# Reading the interface between a minibinder and Protein yippee-like

The target is Protein yippee-like, from Bacteria candidate phyla: MANIKFKSDKYKKSRGGYSRLLDIQCAKCGEHLFFYQKDGPGILKRMYLDRIYESDKYSKLENKALKTIPQLVCLKCNELLGVPYIYQKEDRLAFRLFVGGITKKIVKSK

The starting design is a 75-residue minibinder with three helices: GELNEALAERDERMARAAYRLVRDIYEYRNDELDSPAIQREIERLFDIGERYRNRARRYRGLMTEEDEQEEAENQ

Backbone model:
Amino acid sequence: MANIKFKSDKYKKSRGGYSRLLDIQCAKCGEHLFFYQKDGPGILKRMYLDRIYESDKYSKLENKALKTIPQLVCLKCNELLGVPYIYQKEDRLAFRLFVGGITKKIVKSK
Amino acid sequence: GELNEALAERDERMARAAYRLVRDIYEYRNDELDSPAIQREIERLFDIGERYRNRARRYRGLMTEEDEQEEAENQ
């Protein structure tokens, strides 16, 4: 398991002040996609690009132009899982997720 | 029952239609993605699709108490 150090931003306290690491999987075929840092509780409507870890295709895209960011697809079954857009409330890039496209598991610490 | 499954299938069709419109924006209007009006329309269509798909899941008994609570907390 990679040692992932959580990031923080000015919104973390308003989200409850804690973070969890999620294992993100395609709901259609079960393929592991990457890890995602979720701040606070709630459903996963979007994934901020700067909180995606361990993906050759999808990590480190947070400073790219919106039009250059690929859609989020499952690399195994090609299912479209989300689209890149700007989350206006935080002025940051995210994938907006289609409901039911992914499953998530909380990654337990050793 | 049969009525609940028919309502779920109707709601799934509505969700797929909303999501198709999102895909159409990305396919046919990608040069407008930076427009605030287009970004608002994308969010509106996602909200519509989410509402219908979650209702379909409720008709089929697939929403857990945890799912309902997580949805409410994220509002």

The site combines target strands with neighbouring loops. Binder helix 1 lies against the nonpolar target residues L80, V83, P84 and F98. Helix 2 shares that patch and also meets the target's Y85 and a basic cluster of K45, R46 and R96, while helix 3 rests on the target loop at G42 and I43.

Every structure and outcome here is a computed view of the interface, not a laboratory measurement. Substitutions are always in the binder, and each step is made from, and compared with, the best design so far.

## Step 1: N30L

With N30L, in helix 1, the modelled interface improves, and the substitution is carried forward. Asparagine and leucine both only graze the target's K67, so the local contacts do not explain the gain. Elsewhere, binder Q39 meets target Q88, binder Q69 meets target I43, and binder E66 forms a salt bridge with target K104, although binder R53 loses its hydrogen bond to the target's V99 backbone.

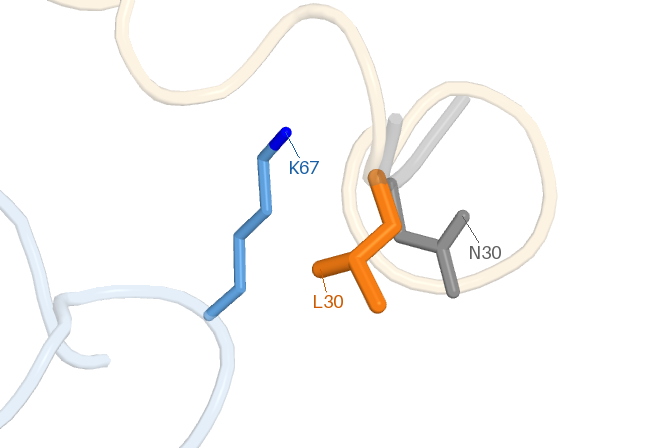
N30L beside target K67, with the old side chain in gray, the new one in orange and the target in blue. Only one of the repeated predictions is pictured each time, with dashes for its possible hydrogen bonds; the description keeps to bonds found in a majority of the models.

## Step 2: E43M

E43M, in helix 2, is predicted to bind far worse. The glutamate forms salt bridges with the target's R46 and R96, and both lies against and hydrogen-bonds to its Y85. Methionine still touches Y85 and R96 but makes none of those polar interactions. Filling the space is apparently no substitute for placing a carboxylate between the arginines.

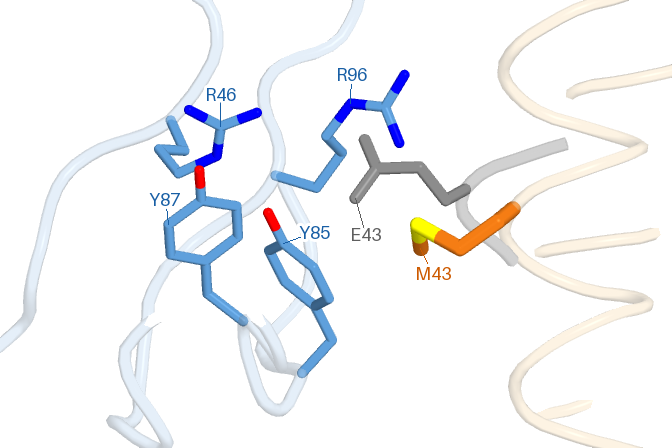
E43M with target R46, Y85, Y87 and R96.

## Step 3: F46L

The modelled interface deteriorates sharply with F46L. From helix 2, the phenylalanine ring spans the target's V83, R96, L97 and F98, whereas leucine reaches only R96 and F98. Nearby, binder E43 loses its salt bridge to target R46. Since leucine is also hydrophobic, the size and flat face of the ring are probably what matter.

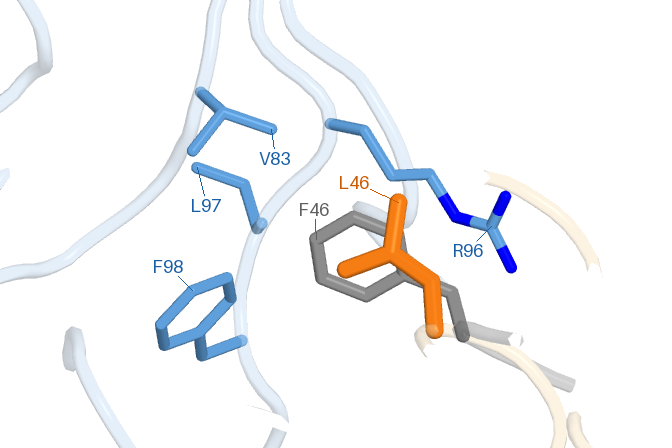
F46L among target V83, R96, L97 and F98.

## Step 4: L33K

L33K, at the end of helix 1, makes a much poorer predicted binder. Leucine rests against the target's L66, and lysine trades that contact for a hydrogen bond to the L66 backbone. The backbone hydrogen bond from binder D31 to target K67 also disappears. The likely cost is a hydrophobic contact that holds this end of the helix in place.

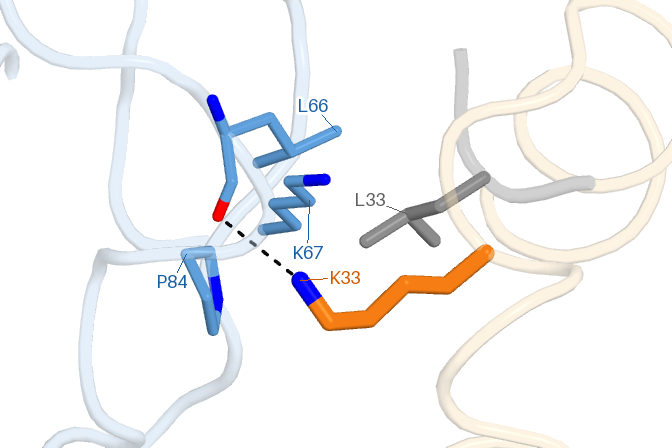
L33K near target L66, K67 and P84.

## Step 5: D31Q

Predicted binding is essentially unchanged by D31Q, and the aspartate stays. This helix 1 position hydrogen-bonds to the target's K67 through its own backbone. Glutamine does the same, which would explain why the loss of side-chain charge matters so little.

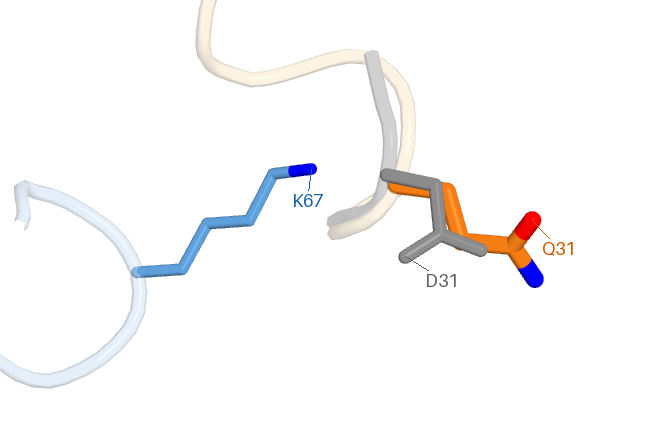
D31Q next to target K67.

## Step 6: E43I/D47P

The helix 2 pair E43I/D47P is predicted to bind much worse. Isoleucine keeps contact with the target's Y85 but gives up the hydrogen bond to it and the salt bridges to target R46 and R96. Proline drops the aspartate's bridge to R96 and finds no lasting partner. Losing the glutamate may be enough, given step 2, but proline can also disrupt a helix, and the effects cannot be separated here.

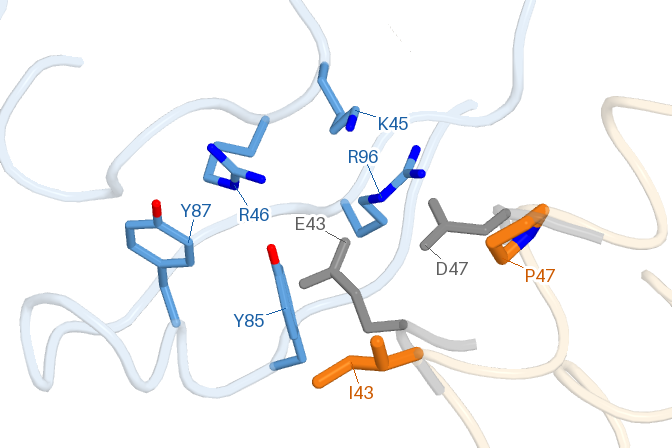
E43I/D47P with target K45, R46, Y85, Y87 and R96.

## Step 7: E73R

E73R, in helix 3, leaves the modelled interface about as good as before and is not kept. The glutamate touches the target's I43 and hydrogen-bonds to its backbone, while arginine makes no persistent contact. Binder Q69 also lets go of I43, which suggests that these particular loop contacts contribute little.

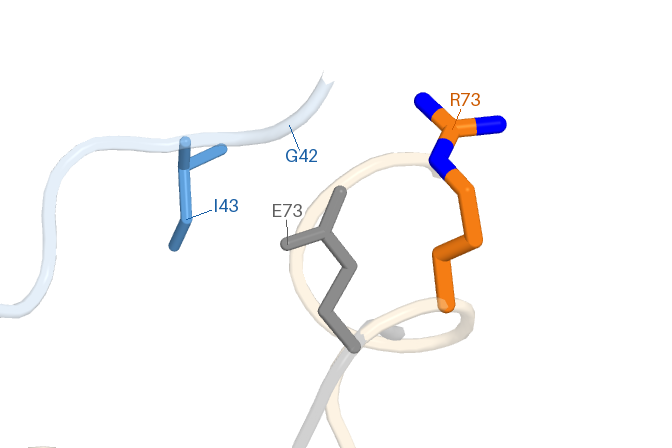
E73R beside target G42 and I43.

## Step 8: R23F

R23F gives a poorer predicted binder. The helix 1 arginine leans on the target's L80, and phenylalanine retains that contact while adding target F98. A ring looks well suited to such neighbours, and the only contact lost is the distant one between binder Q69 and target I43, so the contacts offer no clear explanation.

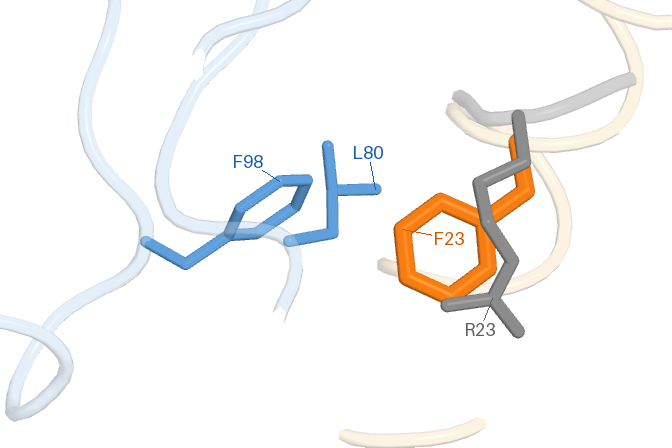
R23F with target L80 and F98.

## Step 9: A15Q/D47V

A15Q/D47V is predicted to bind better, and both substitutions are carried forward. In helix 1, alanine has no stable contact and glutamine just brushes the target's V99. In helix 2, valine gives up the aspartate's salt bridge to target R96 and hardly touches it, so that bridge appears dispensable.

The gain may be indirect: binder Y19 now hydrogen-bonds to the target's V99 backbone, binder V22 meets target F98, and the backbone of binder P36 hydrogen-bonds to target Q88. Neither substitution can be credited alone.

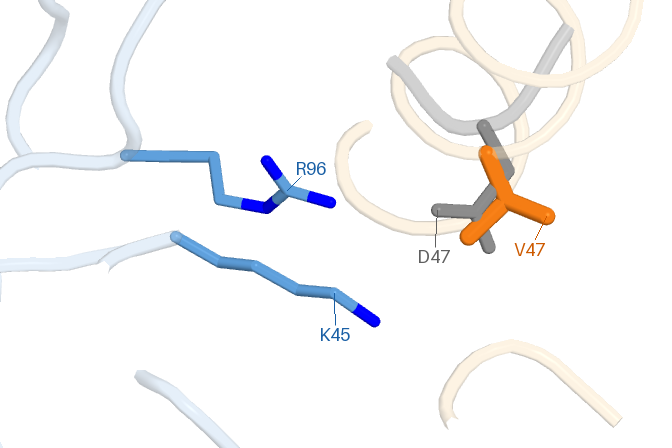
D47V near target K45 and R96.

## Step 10: Y26M/E50D

With Y26M/E50D, the modelled interface deteriorates. The helix 1 tyrosine covers the target's V83 and P84 and hydrogen-bonds to the P84 backbone. Methionine keeps V83 and reaches target Q71 but leaves P84. In helix 2, aspartate preserves the glutamate's salt bridge to target R96 and adds one to target K45. The missing tyrosine is thus the more obvious suspect, though the shorter acid may contribute.

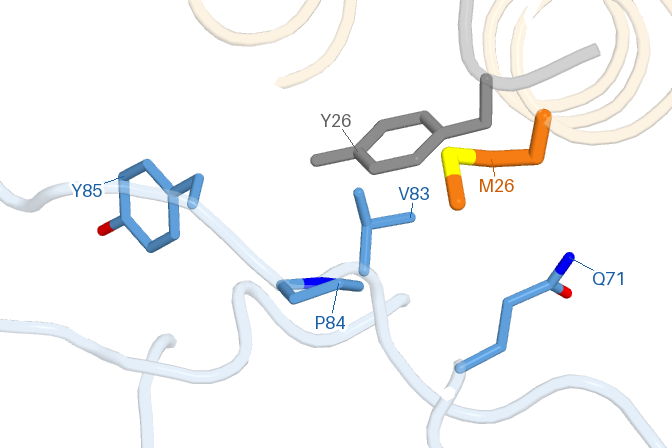
Y26M with target Q71, V83, P84 and Y85.

## Step 11: E66D

E66D makes no appreciable difference to predicted binding and is set aside. Both acids touch the target's I43 from helix 3, but the shorter aspartate lacks the salt bridge to target K104. That ion pair seems to be worth little, as is common where water competes for the charges.

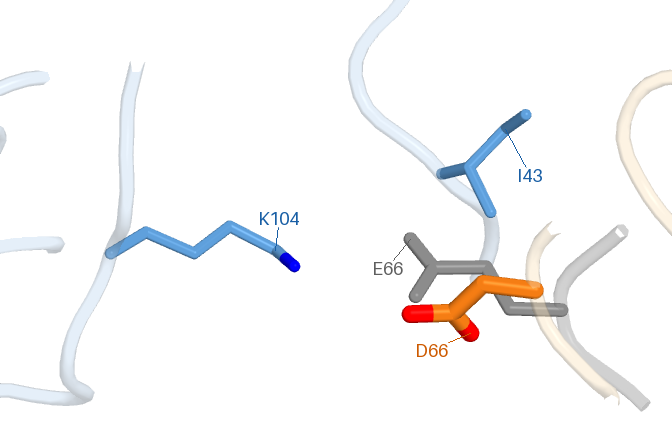
E66D with target I43 and K104.

## Step 12: R40T

The design with R40T is predicted to bind about equally well, so the arginine remains. Arginine only skims the target's Q88 from helix 2, whereas threonine forms a hydrogen bond with it. The new bond may simply replace one that each partner would otherwise make to water.

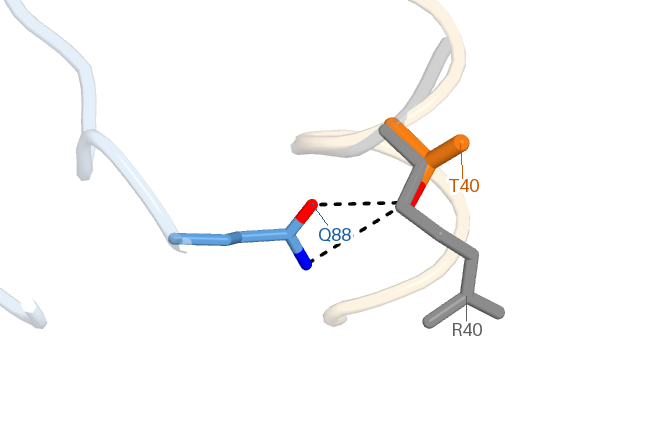
R40T beside target Q88.

## Step 13: I42K/E50D

I42K/E50D, both in helix 2, yields a far poorer predicted binder. Isoleucine sits against the target's Y85, while lysine makes only glancing contact with it and with target P84. Aspartate again pairs with target K45 as well as R96. The binder shifts on the target, and its Y26 loses both packing and hydrogen bonding to P84. A charge in a nonpolar contact plausibly drives the shift, which E50D did not bring in step 10, but neither substitution is tested alone.

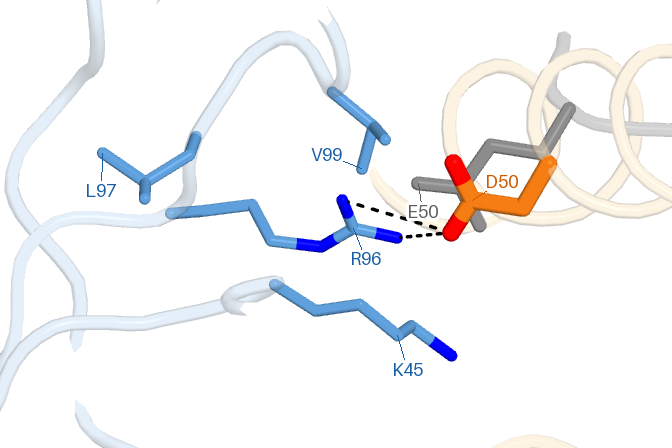
E50D among target K45, R96, L97 and V99.

## Step 14: E50Q

E50Q is predicted to bind worse. Glutamine is nearly the same size as glutamate but neutral, and it loses the salt bridge to the target's R96 without settling on another contact. With no other contact changing, this is good reason to think that the charge at binder position 50 matters.

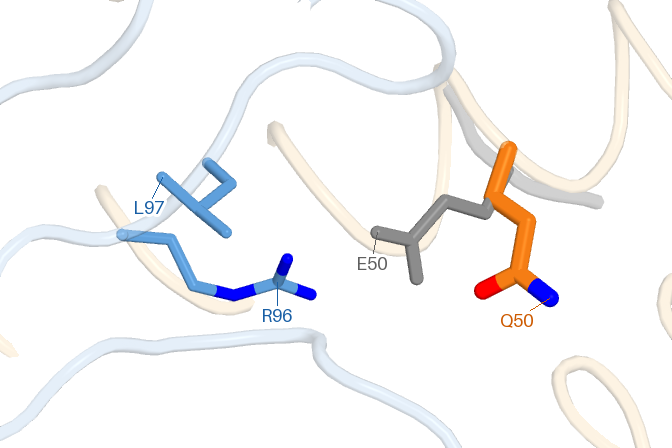
E50Q near target R96 and L97.

## Step 15: Y19I/N74R

Predicted binding holds level with Y19I/N74R, and the pair is not retained. In helix 1, isoleucine keeps the tyrosine's contact with target F98 but loses its packing and hydrogen bond at target V99. In helix 3, arginine exchanges the asparagine's hydrogen bond to target K45 for contact with target I43 and V99, bringing its positive charge close to the target's R96. Gains and losses may cancel, or each may be small.

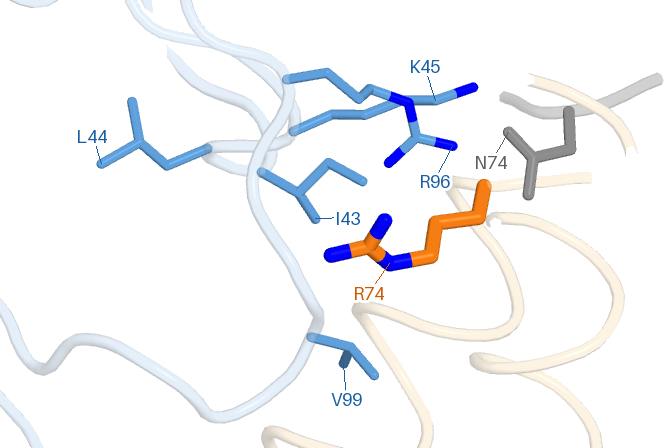
N74R with target I43, L44, K45, R96 and V99.

## Step 16: E70L

E70L produces a better predicted binder and joins the best design so far. The helix 3 glutamate lies against the target's I43, and leucine contacts both I43 and target K45. A nonpolar side chain probably suits the isoleucine and the aliphatic stem of the lysine better. The gain comes even though binder Y19 loses its hold on target V99 and binder V22 leaves target F98.

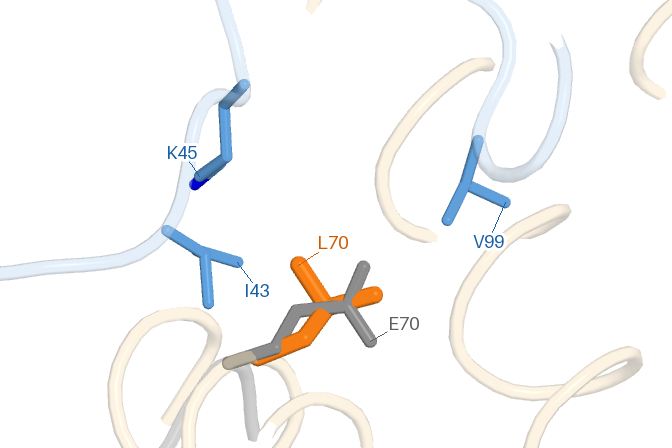
E70L beside target I43, K45 and V99.

## Step 17: Q69E

The modelled interface neither improves nor deteriorates noticeably with Q69E, so the glutamine stays. Glutamine touches the target's G42 and I43 from helix 3, and glutamate keeps only I43. Binder E43 also picks up a salt bridge to target K45, with no evident net benefit.

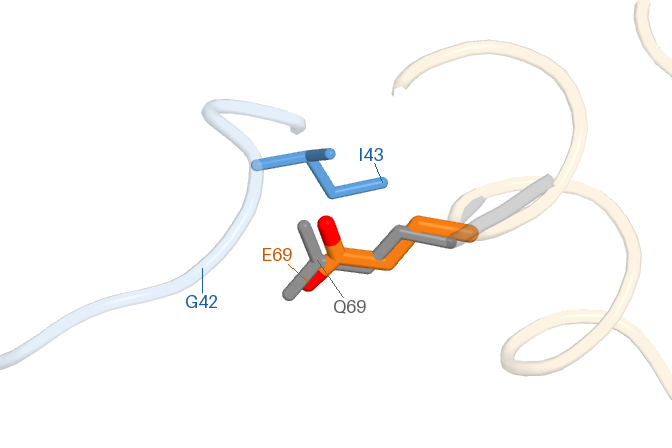
Q69E next to target G42 and I43.

## Step 18: Y26A/Q69E

Y26A/Q69E is predicted to bind far worse. Alanine still touches the target's V83, and its backbone hydrogen-bonds to target Q71, but the tyrosine's interactions with target P84 are gone. The new glutamate scarcely reaches target I43. In helix 2, binder E43 loses its salt bridge to target R46 and its hydrogen bond to target Y85. Because Q69E alone is neutral in the same background, Y26A is the likely cause, perhaps because the ring helps seat the neighbouring helix too.

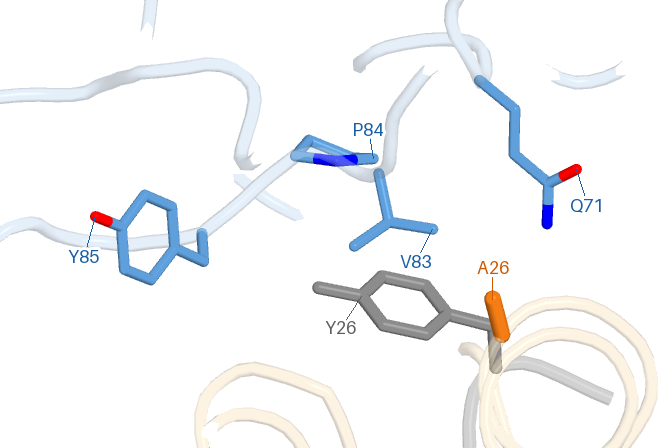
Y26A with target Q71, V83, P84 and Y85.

## Step 19: Q39Y/E66F

The modelled interface deteriorates with Q39Y/E66F. The helix 2 glutamine lies along the target's Y85, I86 and Q88 and hydrogen-bonds to the I86 backbone. Tyrosine adds contact with target Y87 but forfeits that bond. In helix 3, phenylalanine loses the glutamate's bridge to target K104 and only grazes target I43, which binder L70 also leaves. The bulky rings may disturb the fit, though the share of each is unknown.

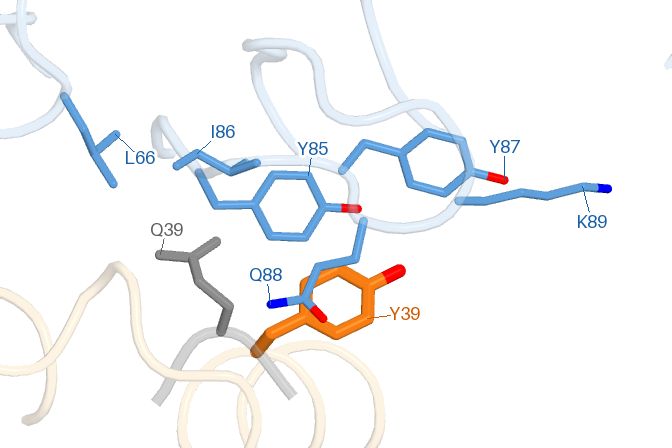
Q39Y among target L66, Y85, I86, Y87, Q88 and K89.

## The final design: A15Q/N30L/D47V/E70L

The best design overall comes from step 16 and is predicted to bind far better than the start, with a confidently modelled interface.

Its sequence is: GELNEALAERDERMQRAAYRLVRDIYEYRLDELDSPAIQREIERLFVIGERYRNRARRYRGLMTEEDEQLEAENQ

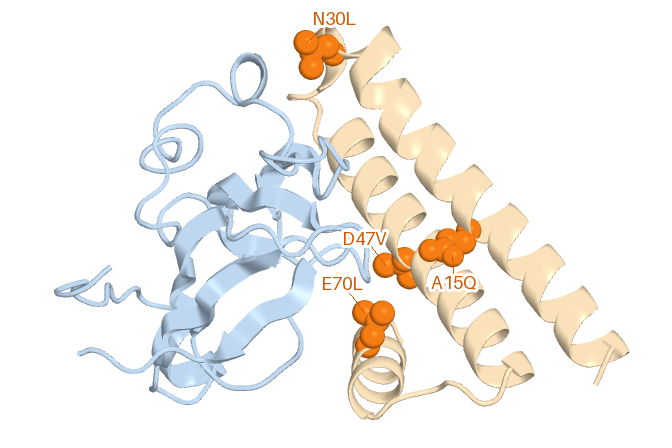
The whole final complex, with the target in pale blue, the binder in pale orange and the side chains that differ from the start as orange spheres.

## What this target wants from a binder

The predictions favor an interface built around binder Y26, E43 and F46. Position 26 is best served by a tyrosine that covers target V83 and P84 and bonds to the backbone there. Position 43 calls for a carboxylate that reaches target R46, R96 and Y85, and position 46 for an aromatic ring broad enough to span target V83, R96, L97 and F98.

Around that core, they favor a glutamate at binder position 50 facing target R96, a leucine at 33 against target L66, and a leucine at 70 on target I43 and K45. Binder Q39 and I42 look worth keeping, though the evidence comes only from paired substitutions. N30L and the pair A15Q/D47V also improve predicted binding despite making little direct contact. There appears to be more freedom at binder positions 31, 40, 69 and 73, and in the length of the acid at 66.

The changes to avoid are neutralizing binder E43 or E50, replacing the rings at 26 and 46 with smaller side chains, and putting lysine at 33 or, probably, 42. Proline within helix 2 is also suspect. Finally, contacts need judging one by one: a new ring at binder position 23 touches more of the target yet is predicted to bind worse, while the salt bridges from binder positions 47 and 66 can be lost in designs whose predicted binding is as good or better.